# Fitting a minibinder to a zinc resistance-associated protein

The target is a zinc resistance-associated protein from Hydrocarboniphaga, or possibly one domain of it. Its binding site is a mostly helical surface with adjoining loops, rich in arginine and dotted with hydrophobic side chains.

Target sequence: MRRSITIAALAAGLALSSAAFANEEGGPGRHGPGPHRGGPFMHELRNLELSDSQREQIRGFLKAQREQGQSDRKAQFELRRSFELATPGTAQFQSLTQQLADAEATEARNRVQQMASLRSQVYGVLTPAQRSELAAELAKRPVPPREN

The starting design is a helical minibinder of 93 residues: MIEEYFDPIEEAVDKENANAAFRALIDLEEYLAGAFEGPNENVEEYFERIMKLSDEAYENPDLSAEEKKALFKKAKKEALEAEEEIEEEEEAA

Predicted structure:
């Protein structure tokens, strides 16, 4: 039996905005992708008429998320560096391989949870009309390419 | 390029377009978070200092549009200098 993996790419909305993102998302040099705060959801907020109070609250949510992950990022970067320096075939290399895999999996889960938390917080300050408009704008986004 | 993320903010502030400024600030922070990522204590300090300046420029109701633009230009200059300093440290290593 063949199993097909269907990839639902919520981040595809950011990738569709421009080829200029290629260097930031995985291009050469010193980068991996930075935190994507809500992905297409935050991008589509631009179509809403937000009050000063709503903007202030949303900015507060973003600032809190910014402060939340700093020490974890440092530890993860140091772990990646240690892995890069380890000699293949040693017990240390095998141990660092497992630690890095676990850290990468945890980071991915935390990123999704942070996106979900931010989306919930933002929806909490929007009016029902704004929520409906945002949902309509999100529904207009292109569907990611299918593998069939 | 850092300029692509600061220029829209300066334009939005100049036009007093609060929604455009809000969106541009979100985009700037996302870019800087990726650009200043790493275990180096200086990298996180640069990111926080640049964002503190940018947040103050956006939030402070007592600033004129010109004063806000001046703060964003200062934040842009600090971001460019920080990027150069990080590159020099990486080359020296």
């Amino acid at each position: 039996m063949r199993r097909s993996i269907t990839i639902a790419a919520l981040a595809a909305g950011l990738a569709l905005s421009s080829a200029a993102f290629a260097n930031e998302e995985g291009g050469p040099g010193r980068h991996g992708p930075g935190p994507h705060r809500g992905g297409p959801f935050m991008h589509e907020l631009r179509n809403l008429e937000l009050s000063d109070s709503q903007r202030e609250q949303i900015r507060g949510f973003l600032k809190a998320q910014r402060e939340q992950g700093q020490s974890d990022r440092k530890a993860q970067f140091e772990l990646r560096r240690s892995f890069e320096l380890a000699t293949p075939g040693t017990a240390q290399f095998q141990s660092l391989t497992q630690q890095l895999a676990d850290a990468e999996a945890t980071e991915a889960r935390n990123r999704v949870q942070q996106m979900a938390s931010l989306r919930s917080q933002v929806y909490g300050v929007l009016t029902p009309a704004q929520r409906s408009e945002l949902a309509a704008e999100l529904a207009k986004r292109p569907v990611p390419p299918r593998e069939n | 390029m850092i300029e692509e993320y600061f220029d829209p903010i300066e334009e939005a502030v100049d036009k007093e377009n609060a929604n455009a400024a809000f969106r541009a600030l979100i985009d700037l922070e996302e870019y800087l978070a990726g650009a200043f990522e790493g275990p180096n204590e200086n990298v996180e300090e640069y990111f926080e200092r640049i964002m503190k300046l940018s947040d103050e420029a956006y939030e402070n109701p007592d600033l004129s549009a010109e004063e806000k633009k001046a703060l964003f230009k200062k934040a842009k200059k600090e971001a460019l200098e920080a990027e150069e300093e990080i590159e020099e440290e990486e080359e020296a290593a």

Nothing here was measured: the structures and outcomes all come from computation. Each mutant is made from the running best, initially the starting design, and compared with it. Substitutions are always in the binder.

## Mutant 1

Which way does affinity move with Phe22Tyr, Ile26His and Met51Gln?

Result: Sharply downward, by prediction. In the starting design, Phe22 on helix 2 rests against the target's Leu50, Arg55 and Ile58. Nearby Ile26 meets the target's Leu62, and Met51 on helix 3 lies along its Arg66. The mutant has no reliable docked position. Each substitution makes a greasy contact more polar, a plausible cost, though their shares cannot be separated.

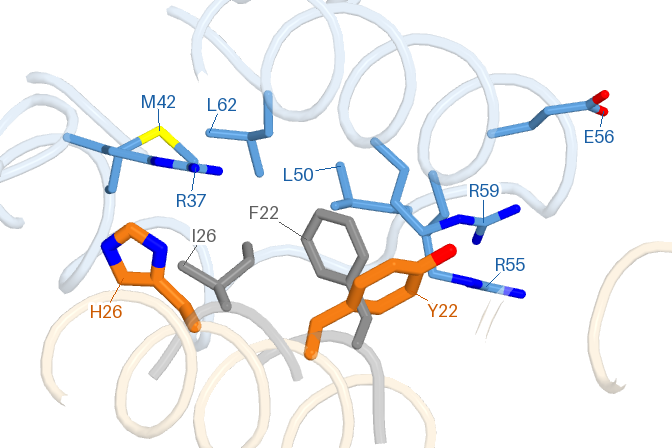
Phe22Tyr and Ile26His overlaid on the earlier pose near the target's Met42, Leu50, Arg55 and Leu62, with old side chains gray, new ones orange and target residues blue. Each close-up shows one of several predicted models, with close polar atoms joined by dashes; some don't hold up in repeat predictions, and the text doesn't count them.

## Mutant 2

Is the mutant with Ala18Leu, Glu29Gln and Glu59Ala better, worse or the same as the running best?

Result: Far worse, according to the model. Glu29 on helix 2 forms salt bridges to the target's Arg37 and Arg66, as Glu59 on helix 3 does to its Arg59 and Lys63. Ala18 only grazes the target's Arg55. The model cannot place this mutant with confidence, perhaps because two acids facing a positive surface are gone.

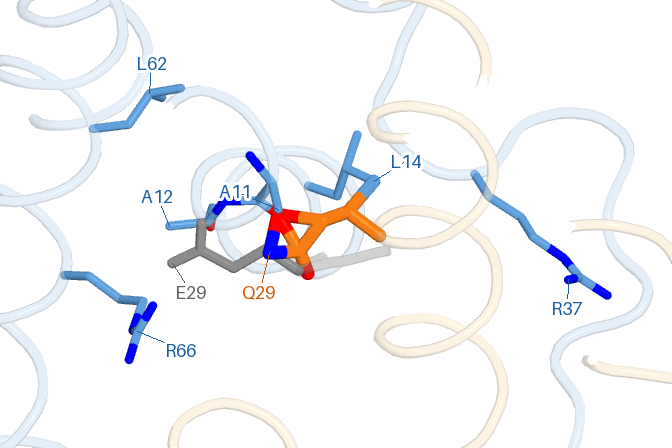
Glu29Gln beside the target's Arg37, Leu62 and Arg66.

## Mutant 3

Do Asn19Gln and Glu48Met make the binder stickier?

Result: Yes, it is predicted to be stickier. Asn19 on helix 2 hydrogen bonds to the target's Arg55 and Leu48 backbone. The longer glutamine keeps these bonds and also reaches the backbone of Arg46. On helix 3, Glu48 leans on the target's Gln70, while the flexible, nonpolar methionine also covers Arg66 and Glu67. The pose shifts, bringing the binder's Asp27 against the target's Arg46. Either substitution could be responsible, and both enter the running best.

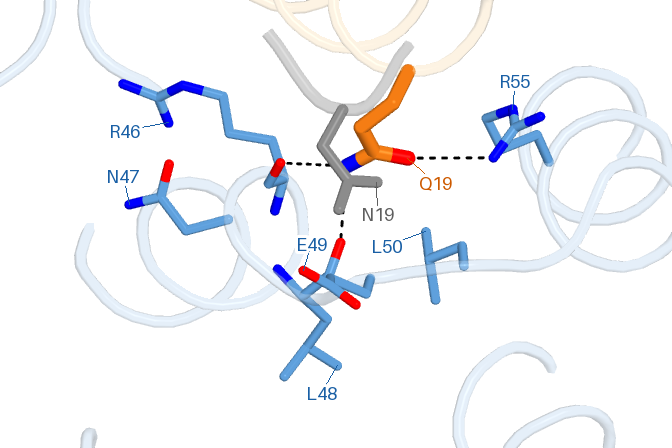
Asn19Gln with the target's Arg46, Leu48 and Arg55.

## Mutant 4

Does Glu59Asp disrupt association with the target?

Result: No, predicted association improves. In the running best, Glu59 now pairs only with the target's Lys63. Aspartate, one carbon shorter, bridges both Arg59 and Lys63, suggesting that it holds the charge in a better spot. As the binder shifts, its Glu30 gains a salt bridge to the target's Arg46 and its Tyr58 leaves the target's Arg59. Asp59 is carried forward.

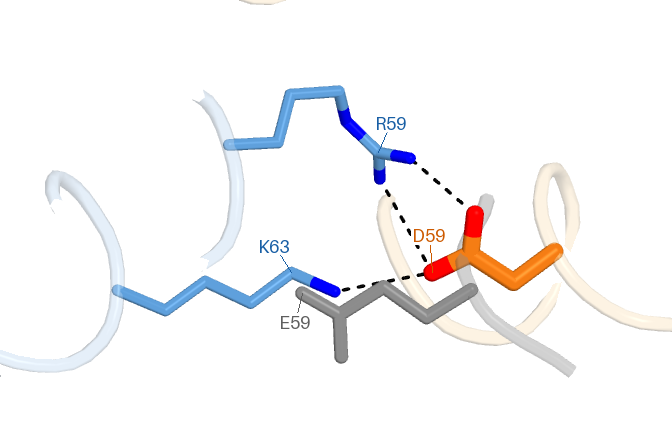
Glu59Asp next to the target's Arg59 and Lys63.

## Mutant 5

Where do Pro39Lys and Glu90Arg take the affinity?

Result: Nowhere much; the predicted affinity stays put. Pro39, in a loop, brushes the target's Phe77, and Glu90 on helix 4 skims its Ile5 and Thr6. Neither replacement makes a lasting contact, which may be why extra positive charge is tolerated. The binder's Glu37 picks up a salt bridge to the target's Arg73, without net benefit. Neither substitution is kept.

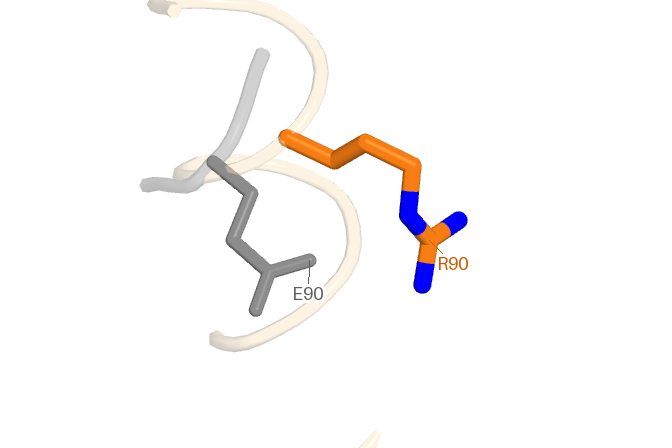
Glu90Arg, with the old binder overlaid on the new pose and no target residue near enough to draw.

## Mutant 6

How does the mutant with Glu29Arg and Ala93Gly compare with the running best?

Result: It is predicted to bind far worse. Glu29 pairs with the target's Arg66, so arginine here would set like charges face to face. No dependable pose emerges. Ala93, the binder's last residue, has no steady contact, making the charge reversal the likelier cause.

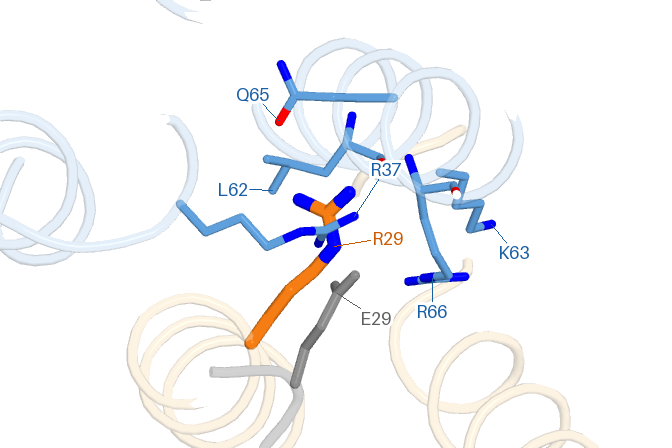
Glu29Arg overlaid on the earlier pose, near the target's Arg37, Lys63 and Arg66.

## Mutant 7

Is the binder stickier with Ile26Lys and Glu29Gln?

Result: No, it is modelled as much less sticky. Ile26 nestles among the target's Met42, Arg46 and Leu62, an awkward place for a positive charge. Glutamine at 29 keeps roughly glutamate's shape but cannot form its salt bridge to the target's Arg66. The model finds no convincing complex, and either change could account for that.

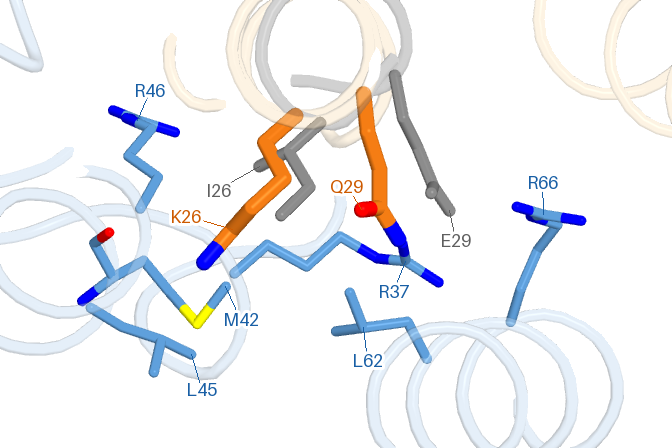
Ile26Lys and Glu29Gln overlaid on the earlier pose, near the target's Met42, Arg46, Leu62 and Arg66.

## Mutant 8

Do Glu29Asp, Lys52Ala and Glu90Arg disrupt association?

Result: Yes, severely, in the prediction. Yet Asp29 retains the salt bridge to the target's Arg66, and neither Lys52 on helix 3 nor its replacement holds a target contact. Arg90, also free of steady contacts, was tolerated in mutant 5. The pose shifts, but the contacts do not explain the drop. Glutamate's length may matter at 29, or Lys52 may support the binder's own fold.

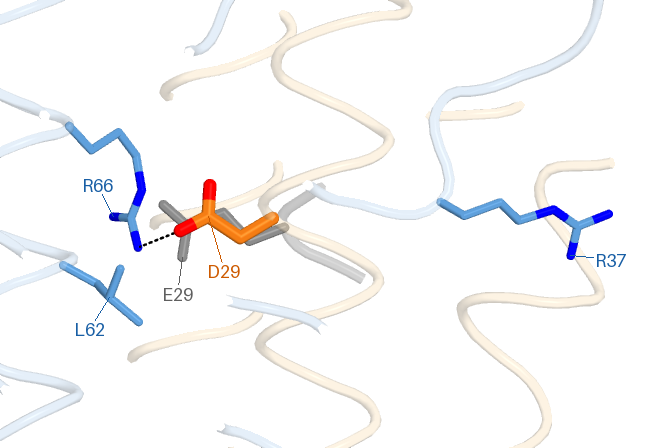
Glu29Asp with the target's Arg37, Leu62 and Arg66.

## Mutant 9

In which direction does Pro39Lys alone move the affinity?

Result: Neither; the computed affinity is about the same. The lysine gives up proline's faint touch on the target's Phe77 and finds no stable partner. As in mutant 5, the binder's Glu37 pairs with the target's Arg73 and its Leu25 settles on the target's Arg59. New contacts evidently need not mean a better design, and the running best stands.

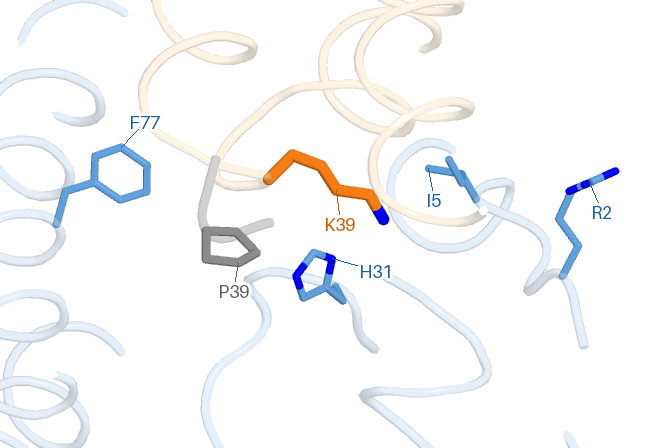
Pro39Lys with the target's His31 and Phe77.

## Mutant 10

Is the Glu37Trp mutant better, worse or the same?

Result: Worse, as modelled. The loop residue Glu37 only skirts the target's Thr6, Arg30 and His31. Tryptophan lies against the target's Phe77, while the binder's Met48 slips off the target's Glu67. The aromatic contact may not make up for removing an acid near such a basic surface.

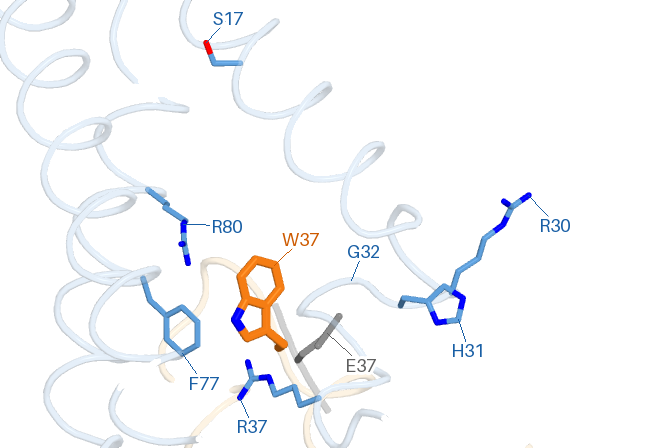
Glu37Trp with the target's Arg30, His31 and Phe77.

## Mutant 11

Do Ala18Glu and Glu89Leu make for a stickier binder?

Result: No, a less sticky one is expected. Ala18 on helix 2 sits at the edge of the target's Asp52 and Arg55. Glutamate could in principle pair with that arginine, but merely grazes it. Position 89 on helix 4 has no steady contact before or after, so the contacts leave the loss unexplained.

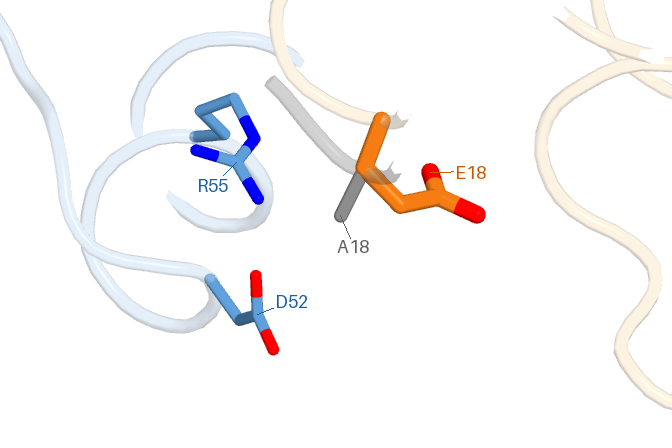
Ala18Glu near the target's Asp52 and Arg55.

## Mutant 12

Is association disrupted by Asp59Tyr and Glu89Val?

Result: Yes, the model predicts heavy disruption. Tyrosine lies against the target's Glu56 and Arg59 but forfeits aspartate's salt bridges to Arg59 and Lys63. Val89 gains a contact with the target's Ile7. The lost charge pairing is the likelier culprit, though it is not tested alone.

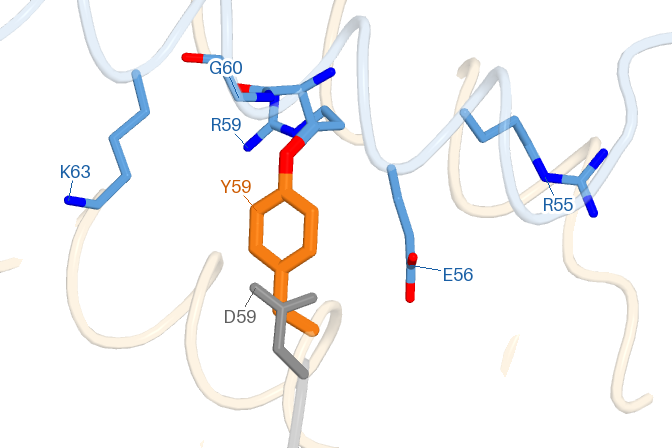
Asp59Tyr with the target's Glu56, Arg59 and Lys63.

## Mutant 13

Which way does affinity go with Ala33Val, Asp59Glu and Glu87Met?

Result: Downward, in the model. Returning to glutamate at 59 keeps the salt bridge to the target's Lys63 but drops the one to Arg59, mirroring mutant 4. Position 33 on helix 2 trades slight contact with the target's Gly32 and Pro33 for slight contact with Ser17. Position 87 on helix 4 engages nothing steadily. This fits a preference for aspartate at 59, although the other substitutions may contribute.

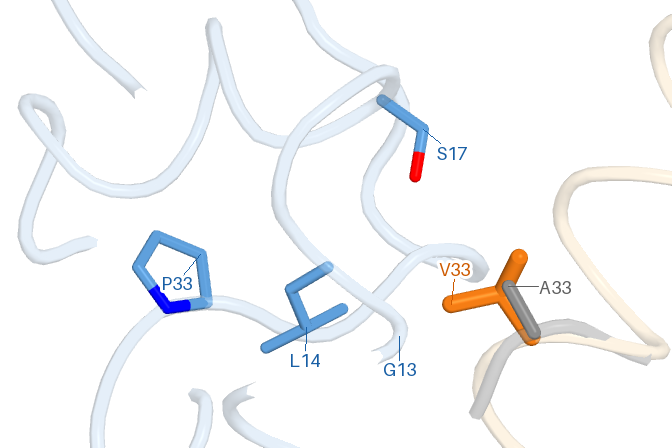
Ala33Val near the target's Ser17 and Pro33.

## Mutant 14

Does the Ala35Asn mutant fare better, worse or the same?

Result: Worse, by prediction. Ala35, late in helix 2, has no regular target partner, whereas asparagine meets the target's Pro28. That contact does not explain a loss. Asparagine suits helices less well than alanine, so the cost may lie within the binder.

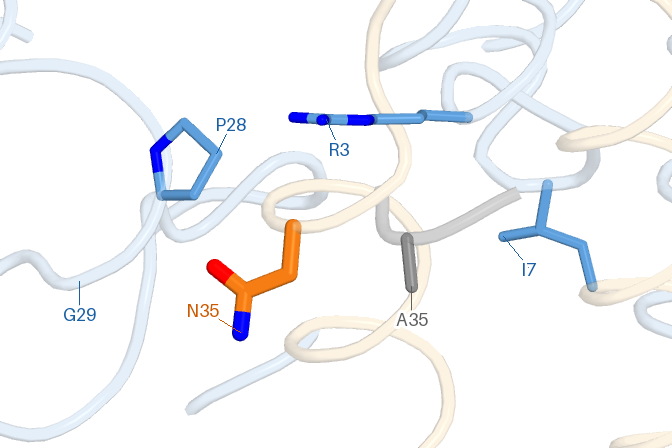
Ala35Asn near the target's Pro28 and Gly29.

## Mutant 15

Do Gly34Ser, Pro39Lys and Glu44Asp make the binder stickier?

Result: Yes, the model calls it stickier. Glu44 on helix 3 lies against the target's Gln70 and Arg73, forming a salt bridge with the latter. The shorter aspartate keeps the bridge and exchanges Gln70 for Phe77. Ser34 on helix 2 loses glycine's faint contact with the target's Ile7, and Lys39 again has no steady partner. The binder's Glu37 pairs with the target's Arg73, while its Glu30 releases the target's Arg46.

Pro39Lys alone was neutral, which points to Asp44, Ser34 or the combination. All three join the running best.

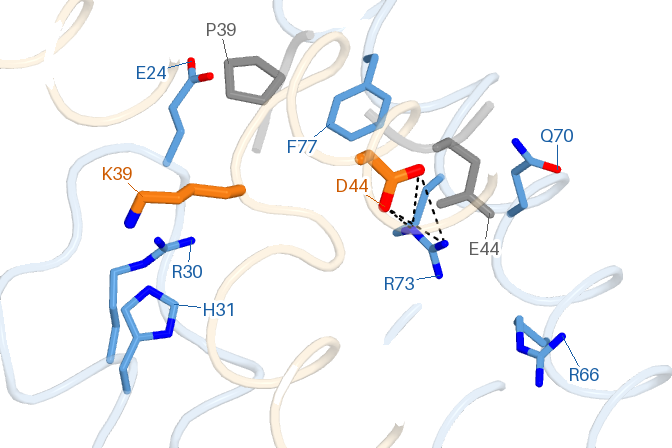
Glu44Asp and Pro39Lys with the target's Gln70, Arg73 and Phe77.

## Mutant 16

Do Glu30Leu, Gly38Phe and Phe47Trp disrupt association?

Result: Yes, predicted association suffers greatly. Each larger or greasier side chain gains contacts. Leu30 on helix 2, replacing a barely engaged acid, reaches the target's Met42. Phe38 spreads from the loop over the target's Arg73, Arg80, Glu107 and Arg111, where glycine hardly touched. Trp47 on helix 3 adds the target's Arg73 to Phe47's contact with Arg66.

However, the binder's Ile26 leaves the target's Met42, Glu29 loses its salt bridge to the target's Arg37, and Asp44 stops packing against the target's Arg73. The added bulk may displace more useful interactions.

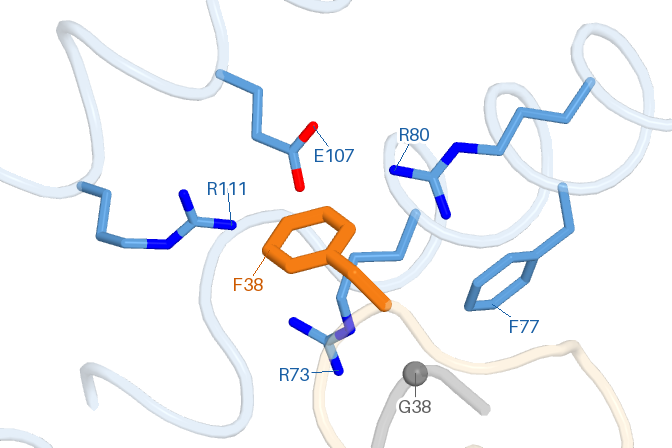
Gly38Phe among the target's Arg73, Phe77, Arg80, Glu107 and Arg111.

## Mutant 17

How does affinity move with Phe22Leu, Glu37Gln and Tyr58Phe?

Result: Downward, as computed. Leu22 still touches the target's Arg55 and Ile58 but lacks phenylalanine's reach to Leu50 and Arg59. Gln37 replaces salt bridges to the target's Arg37 and Arg73 with hydrogen bonds to Arg66 and Glu107. Phe58 on helix 3 loses tyrosine's contact with the target's Arg59. The binder's Gln19 also lets go of the target's Arg55. Any of these losses could contribute.

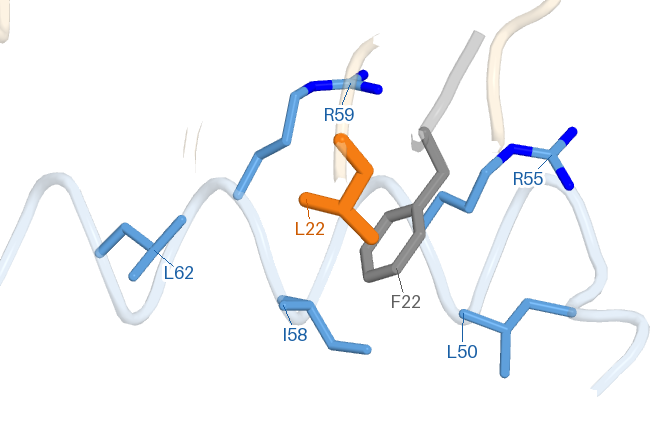
Phe22Leu with the target's Leu50, Arg55, Ile58 and Arg59.

## The best design and what the target wants

Mutant 15 is the best overall, carrying Asn19Gln, Gly34Ser, Pro39Lys, Glu44Asp, Glu48Met and Glu59Asp. It is predicted to bind far better than the starting design, with a confidently modelled interface.

Final sequence: MIEEYFDPIEEAVDKENAQAAFRALIDLEEYLASAFEGKNENVDEYFMRIMKLSDEAYDNPDLSAEEKKALFKKAKKEALEAEEEIEEEEEAA

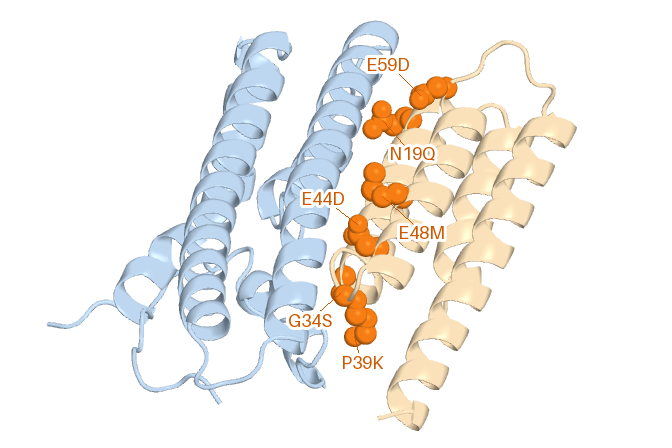
The final complex, with the target pale blue, the binder pale orange and side chains that differ from the start as orange spheres.

The predictions favor well-placed acids facing this target's positive charges. The binder's Glu29 pairs with the target's Arg37 and Arg66, and every mutant that replaced it did far worse, though always alongside other substitutions. The clearest single gain is Asp59, facing the target's Arg59 and Lys63. The binder's Asp27, Glu37, Asp44 and Asp55 extend the network across the target's Arg37, Arg46, Arg59, Arg66 and Arg73.

Between these charges, the predictions favor nonpolar packing: Phe22 against the target's Leu50 and Ile58, Ile26 against its Met42, and Phe47, Met48 and Met51 along its Arg66. Gln19 adds a polar side chain long enough to reach the target's backbone at Arg46 and Leu48.

They argue against removing or reversing the interface acids, putting polar groups at 22 and 26, and adding bulky aromatics to the loop at 37 and 38. Of these, only the tryptophan at 37 was tested alone.